# Reshaping an antibody Fv against a PepSY domain-containing protein

The surface this antibody covers is a stretch of β-strands with exposed hydrophobic side chains, bordered by loops carrying lysine, aspartate and arginine. It belongs to a PepSY domain-containing protein from Alphaproteobacteria. All structures and binding effects described here are computed, and none has been measured.

Target sequence: MVLVLLSLPPARAQQAEVKEAAQSFNCKPTKLEVMKQVTGRMPETLYKVSCATPKDAFVLVQCRNRTCTVIR

Starting Fv: VH: EVQLVQSGAEVKKPGSSVKVSCKASGGTFSKSIISWVRQAPGQGLEWMGGIIFGFDVTNYAQKFQGRVTITADESTSTAYMELSSLRSEDTAVYYCARIRLGDILYIDSWGQGTLVTVSS VL: NFMLTQPHSVSESPGKTVTISCTRSSGSIDISNVYWYQQRPGSAPTTVIYRDDERPSGVPDRFSGSIDSSSNSASLTISGLKTEDEADYYCQSHGGDSFFGVFGGGTKLTVL

The predicted pose of the binder on its target:
Amino acid sequence: MVLVLLSLPPARAQQAEVKEAAQSFNCKPTKLEVMKQVTGRMPETLYKVSCATPKDAFVLVQCRNRTCTVIR
Amino acid sequence: EVQLVQSGAEVKKPGSSVKVSCKASGGTFSKSIISWVRQAPGQGLEWMGGIIFGFDVTNYAQKFQGRVTITADESTSTAYMELSSLRSEDTAVYYCARIRLGDILYIDSWGQGTLVTVSS
Amino acid sequence: NFMLTQPHSVSESPGKTVTISCTRSSGSIDISNVYWYQQRPGSAPTTVIYRDDERPSGVPDRFSGSIDSSSNSASLTISGLKTEDEADYYCQSHGGDSFFGVFGGGTKLTVL
Repeated sequence: MVLVLLSLPPARAQQAEVKEAAQSFNCKPTKLEVMKQVTGRMPETLYKVSCATPKDAFVLVQCRNRTCTVIR
Repeated sequence: EVQLVQSGAEVKKPGSSVKVSCKASGGTFSKSIISWVRQAPGQGLEWMGGIIFGFDVTNYAQKFQGRVTITADESTSTAYMELSSLRSEDTAVYYCARIRLGDILYIDSWGQGTLVTVSS
Repeated sequence: NFMLTQPHSVSESPGKTVTISCTRSSGSIDISNVYWYQQRPGSAPTTVIYRDDERPSGVPDRFSGSIDSSSNSASLTISGLKTEDEADYYCQSHGGDSFFGVFGGGTKLTVL
């Protein structure tokens, strides 16, 4: 129940943007996890994108005000 | 090159808590994961948990879930590990370790270690 | 849930080669990177191998890492052994969504 809610709202369009951002950093996405979500006037979400390639790699993507950037 | 400087040794009684600090020297913890690892006398390394510095995102080993709290203070580039409900088997050297976020993820720096002795 | 098993101790003479094994109890050794740490007595550990076989800057090329998928194990090989290599060695791997992984039990290397 809580798991379904975490994976559905705002996430469809934003998840596509997050996966695309990770791919631009040489990551073939396998899993998207919400690591932190701040709601309100300035919503902010931190994603961890696990990669099939490179092995055992992940990319952190921060989304704020409809803009997603890779944390490096 | 960042150096990790930890707080000094502590002697604690069973049932109390300890809070160990880990401060960046010669750099910052921005874009870093800080991991905490302990080593009981004569024993191996044991991962306790970690934090993504600046985002307050933590992950804890199941063994320590509920007893460990890892925090960070961005203004001082310091991470903290607090272990509660101490027992004699918690006597160990506690290390912090840094992973810089980037293409290659590995521990590139270790603190000097902090001996915590739980006496009784 | 998995363990990494290492021999308790190994020994070899200066100038020779030693190999320290690290065997994964469940799941494939290939699913995660393997890391190796050296810990001299009284000191903090240091990373000597990351991503199975890569060395951080400053680690001599006589340290090498390898993976053997058929035995489900990783190995740390140290050639041209020096007395300063006498230390405890730990492997590490993780097996899922964690940032951090499981350590092997450690191996004491004695250089005689």

Binder residues carry H: or L: for the heavy or light chain, and target residues have no prefix. Numbering is sequential along each chain, without an antibody numbering scheme. Each variant is built on the best design so far, the working design, and compared with it.

## Variant 1: H:L101I + H:L105I + L:I31L + L:N33D

In CDR-H3, H:L101 rests on L60 and H:L105 on F58. In CDR-L1, L:I31 grazes K55, while L:N33 hydrogen-bonds to the K55 backbone and, through its own backbone, to D56.

Predicted affinity falls, and the starting design stays. The variant cannot be placed reliably on the target, so no contacts explain the loss.

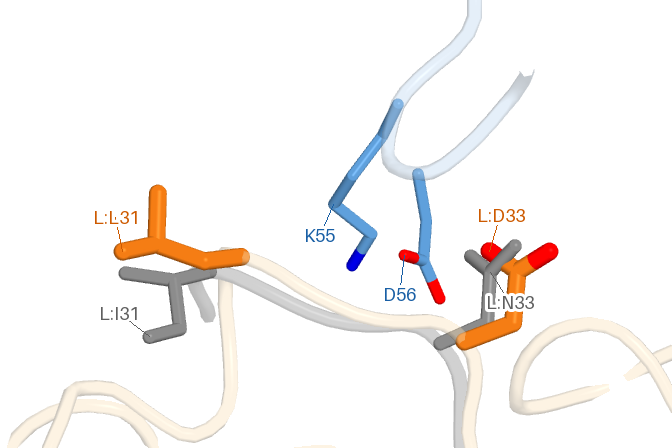
L:N33D and L:I31L near K55 and D56, with the variant laid onto the earlier pose, old side chains gray, new ones orange and target residues blue. Only one of the repeated predictions is pictured each time, with dashes for its possible hydrogen bonds; the text follows the consensus of the predictions, so the two can differ.

## Variant 2: H:K31Q + H:D103Y + L:N33L + L:H94E

H:K31 hydrogen-bonds to the R72 backbone, and H:D103 forms a salt bridge with that arginine. L:N33 and L:H94 both engage D56.

Computed binding goes down sharply, and the set is dropped. No dependable pose emerges, though a glutamate beside D56 could plausibly turn a hydrogen bond into repulsion.

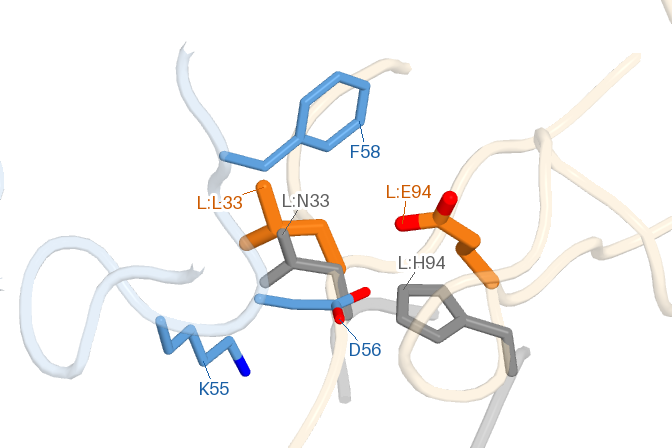
L:N33L and L:H94E with K55, D56 and F58.

## Variant 3: H:F55L + H:V57A + L:N33D + L:Y35W

In CDR-H2, H:F55 lies against L46, Q62 and I71, and H:V57 against M35 and K36. L:N33 holds the K55–D56 loop, while L:Y35 has no consistent partner.

This variant is predicted to bind far worse and is discarded. Its placement is uncertain, but shrinking both CDR-H2 side chains may sacrifice packing on the strands.

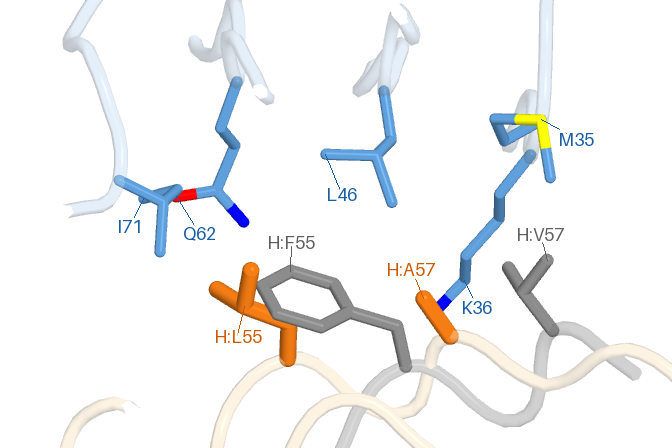
H:F55L and H:V57A with M35, K36, L46, Q62 and I71.

## Variant 4: H:K31N + H:R100P + L:D30G + L:I31V

H:K31 contacts R72, and H:R100 makes no lasting target contact. L:D30 hydrogen-bonds to K55 through its backbone, and L:I31 brushes the same lysine.

Predicted affinity rises, and all four substitutions enter the working design. H:N31 and L:G30 preserve the old hydrogen bonds, L:V31 skims K55 and D56, and H:P100 stays off the target. L:H94 even loses its bond to D56, so the contacts do not explain the gain. Proline may stiffen CDR-H3, but no substitution can be credited individually.

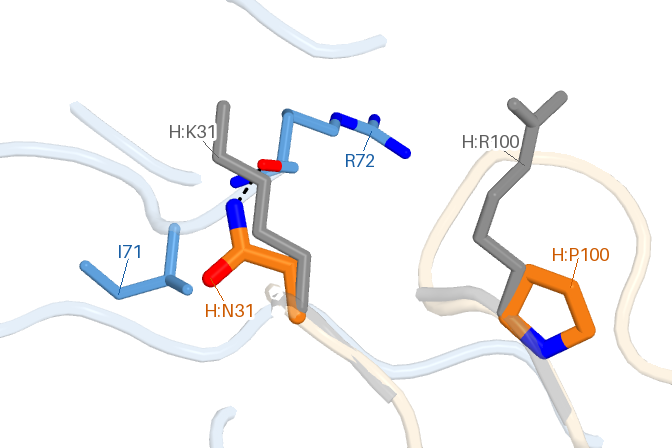
H:K31N and H:R100P with I71 and R72.

## Variant 5: H:N31Q + H:L101W + H:G102E + L:V31D

H:N31 and the backbone of H:G102 hydrogen-bond to R72. H:L101 covers F58 and L60, and L:V31 sits at the fringe of K55 and D56.

The combination is predicted to be harmful and is not kept. H:Q31 and H:W101 retain their partners and H:I33 gains F58, but H:E102 and H:D103 both lose R72. Replacing the flexible glycine may distort this part of CDR-H3.

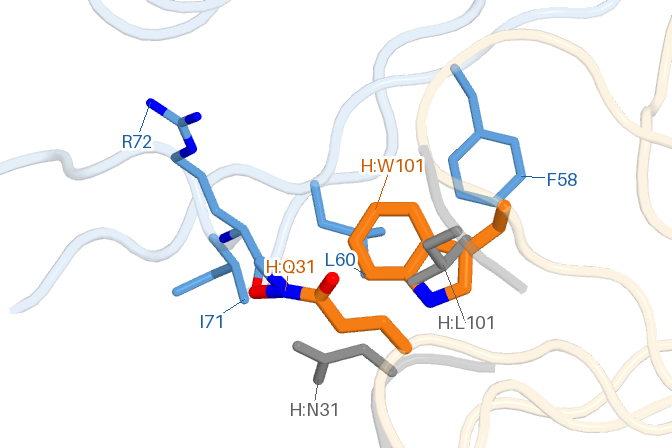
H:L101W and H:N31Q with F58, L60, I71 and R72, the old binder laid onto the new pose.

## Variant 6: H:F29L

H:F29, in CDR-H1, has no stable contact with the target.

The substitution is predicted to be harmless but offers no gain, so phenylalanine stays. Leucine also remains outside the interface, and the return of the L:H94 bond to D56 brings no evident benefit.

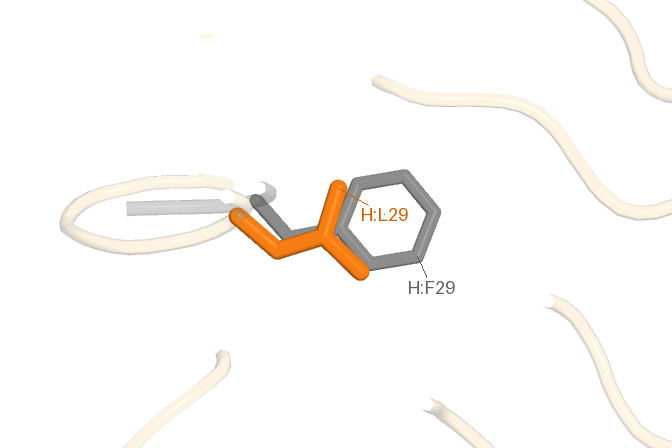
H:F29L, with no target residue near enough to draw.

## Variant 7: L:V31A

L:V31 only brushes K55 and D56.

Computed binding is essentially unchanged, and valine is retained. Alanine touches the same pair just as lightly. Elsewhere, hydrogen bonds form from H:G102 to F58 and from L:H94 to D56, perhaps offsetting the loss of the H:D103 salt bridge and of H:L105 packing on F58.

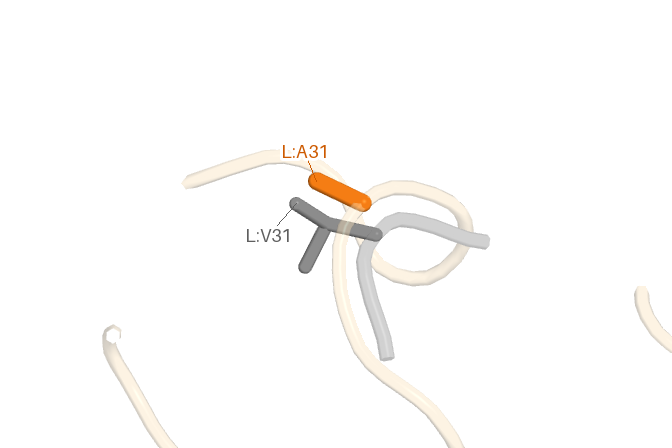
L:V31A, with no target residue close enough to show.

## Variant 8: H:F55E + H:L101V + H:G102K + L:V31T

H:F55 lies on L46 and I71, and H:L101 on F58 and L60. The H:G102 backbone bonds to R72, while L:V31 is peripheral.

Predicted affinity falls steeply, and nothing is carried forward. There is no trustworthy pose, but putting a carboxylate against L46 and I71 is a likely contributor, since burying an unpaired charge is costly.

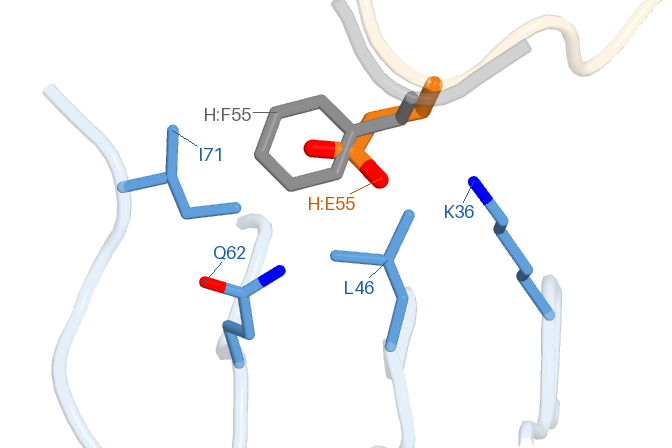
H:F55E with K36, L46, Q62 and I71.

## Variant 9: L:N33Y

L:N33 nestles against D56 and hydrogen-bonds to it through the backbone.

With tyrosine, computed binding goes down, so asparagine stays. The backbone bond survives, the ring leans on K55 and D56, and H:I33 reaches F58. The added contact may not repay the cost of shielding charged residues from water.

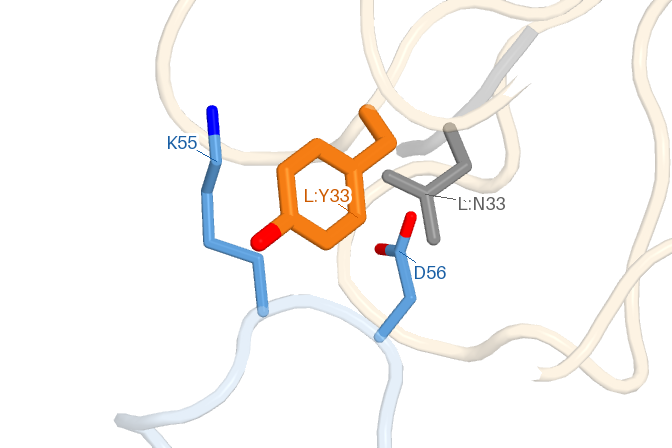
L:N33Y beside K55 and D56.

## Variant 10: L:N33L

The same asparagine against D56 becomes a nonpolar residue of similar size.

This design is predicted to bind worse and is set aside. Leucine keeps the backbone bond and touches K55 and D56, while H:D103 loses its salt bridge. As with tyrosine, a more hydrophobic side chain seems ill suited to this charged loop.

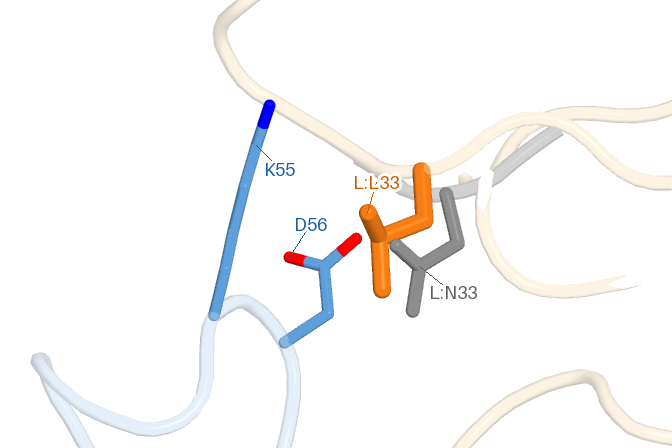
L:N33L beside K55 and D56.

## Variant 11: H:D103N

H:D103 pairs with R72, and asparagine keeps its shape while removing the charge.

Predicted affinity holds roughly level, leaving the working design unchanged. H:N103 gives up the salt bridge and grazes F25 and N26. H:L101 also loses F58, and L:D97 loses its salt bridge to the target's K31. The pairing with R72 appears to be worth little, as is common for exposed salt bridges.

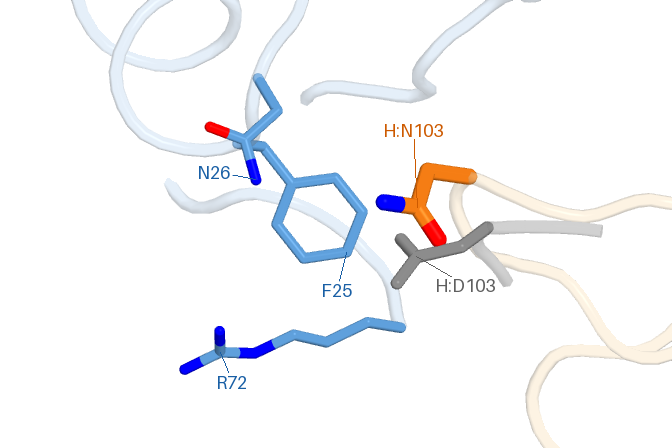
H:D103N with F25, N26 and R72.

## Variant 12: L:N33D

L:N33, lying against D56 and next to K55, acquires a negative charge.

The substitution is predicted to be harmful and is rejected. Aspartate keeps the backbone bond and forms a salt bridge with K55, but sits close to the like charge of D56. H:V57 also loses K36. Repulsion probably outweighs the new pairing, and together with tyrosine and leucine, this suggests a preference for a small, neutral, polar residue.

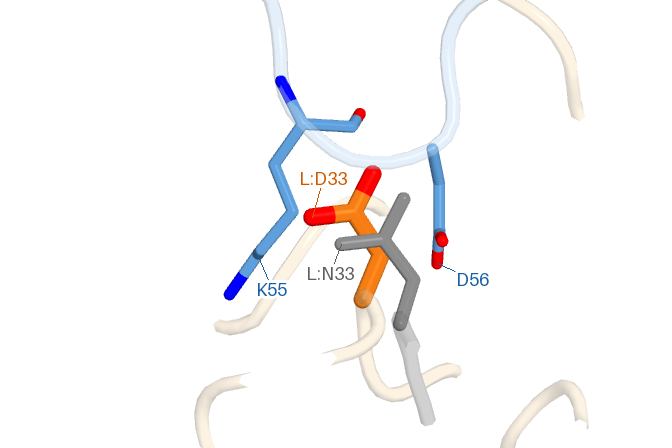
L:N33D beside K55 and D56.

## Variant 13: H:D103L

The CDR-H3 aspartate that pairs with R72 becomes leucine.

Computed binding goes up substantially, and H:D103L joins the working design. Leucine settles against F25, N26, C27 and P54, while L:H94 regains its bond to D56 and H:L101 loses F58. Because asparagine removes the charge without benefit, the gain most likely comes from burying this largely nonpolar patch.

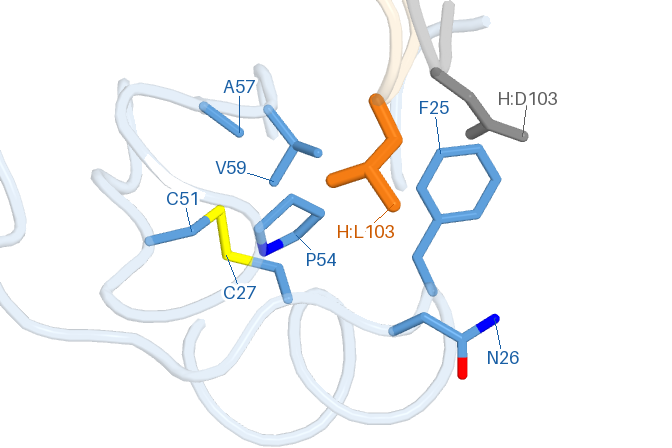
H:D103L with F25, N26, C27, P54 and neighbouring target residues.

## Variant 14: H:V57I + H:L103D + H:I104T + L:S32Y

H:V57 rests on K36, and H:L103 occupies the patch around F25. H:I104 has no regular partner, and L:S32 skims K55 and D56.

The variant is predicted to bind much worse and is not adopted. H:I57 shifts to M35, L:Y32 meets D56, and neither H:D103 nor H:T104 holds a contact. Losing the leucine probably accounts for much of the drop, given its effect alone in variant 13.

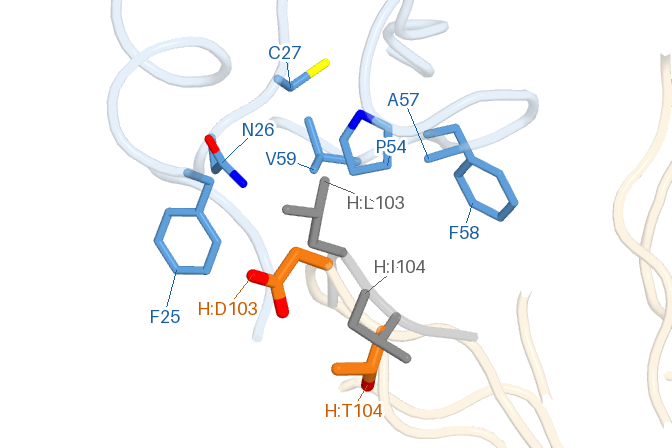
H:L103D and H:I104T with F25, N26, C27, P54 and nearby strand residues.

## Variant 15: H:L101F + L:D52I + L:H94L + L:G96Y

H:L101 now lies on L60 and I71. L:D52 forms a salt bridge with K55, L:H94 hydrogen-bonds to D56, and the L:G96 backbone bonds to K48.

Predicted affinity falls a long way, and the working design stands. H:F101 keeps both partners, but the polar links vanish: L:I52 merely grazes K55, L:L94 only rests on D56, and L:Y96 loses K48. Leaving these charges without their partners is the likeliest cause, although no substitution is isolated.

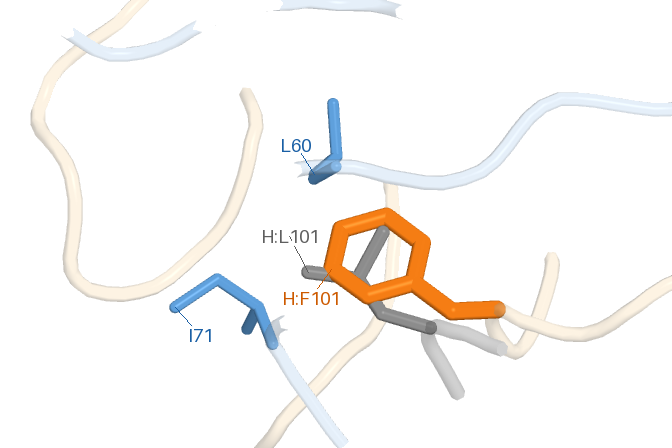
H:L101F with L60 and I71.

## The final design and what the target wants

The best design is variant 13, carrying H:K31N + H:R100P + H:D103L + L:D30G + L:I31V. It is predicted to bind far better than the start, with moderate confidence in the modelled interface.

Final Fv: VH: EVQLVQSGAEVKKPGSSVKVSCKASGGTFSNSIISWVRQAPGQGLEWMGGIIFGFDVTNYAQKFQGRVTITADESTSTAYMELSSLRSEDTAVYYCARIPLGLILYIDSWGQGTLVTVSS VL: NFMLTQPHSVSESPGKTVTISCTRSSGSIGVSNVYWYQQRPGSAPTTVIYRDDERPSGVPDRFSGSIDSSSNSASLTISGLKTEDEADYYCQSHGGDSFFGVFGGGTKLTVL

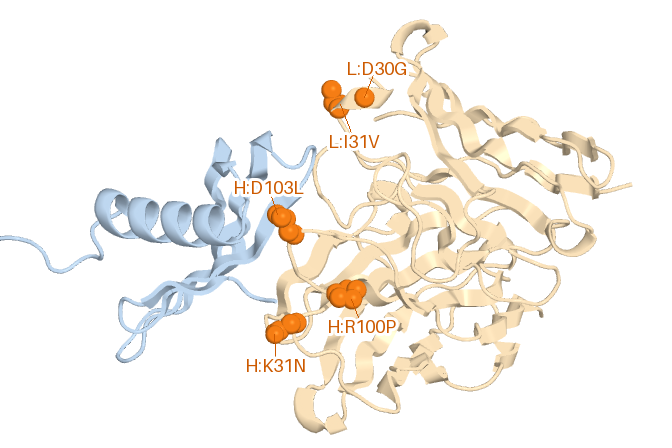
The whole final complex, with the target pale blue, the binder pale orange and side chains that differ from the start as orange spheres.

The predictions favor hydrophobic heavy-chain contacts. The clearest case is leucine at H:103, against F25, N26, C27 and P54. On the strands and adjoining I71, H:I52, H:F55, H:V57, H:L101 and H:L105 supply the packing, although none is tested alone. At the edge, H:N31 bonds to the R72 backbone.

Around K55 and D56, the predictions favor polar light-chain partners: neutral asparagine at L:33 and, less certainly, aspartate at L:52 and histidine at L:94, with backbone bonds from L:G30 to K55 and from L:G96 to K48. They argue against bulk, hydrophobicity or negative charge at L:33. From combined substitutions only, they also discourage shrinking or charging H:F55, replacing H:G102, and making the light chain's polar contacts nonpolar.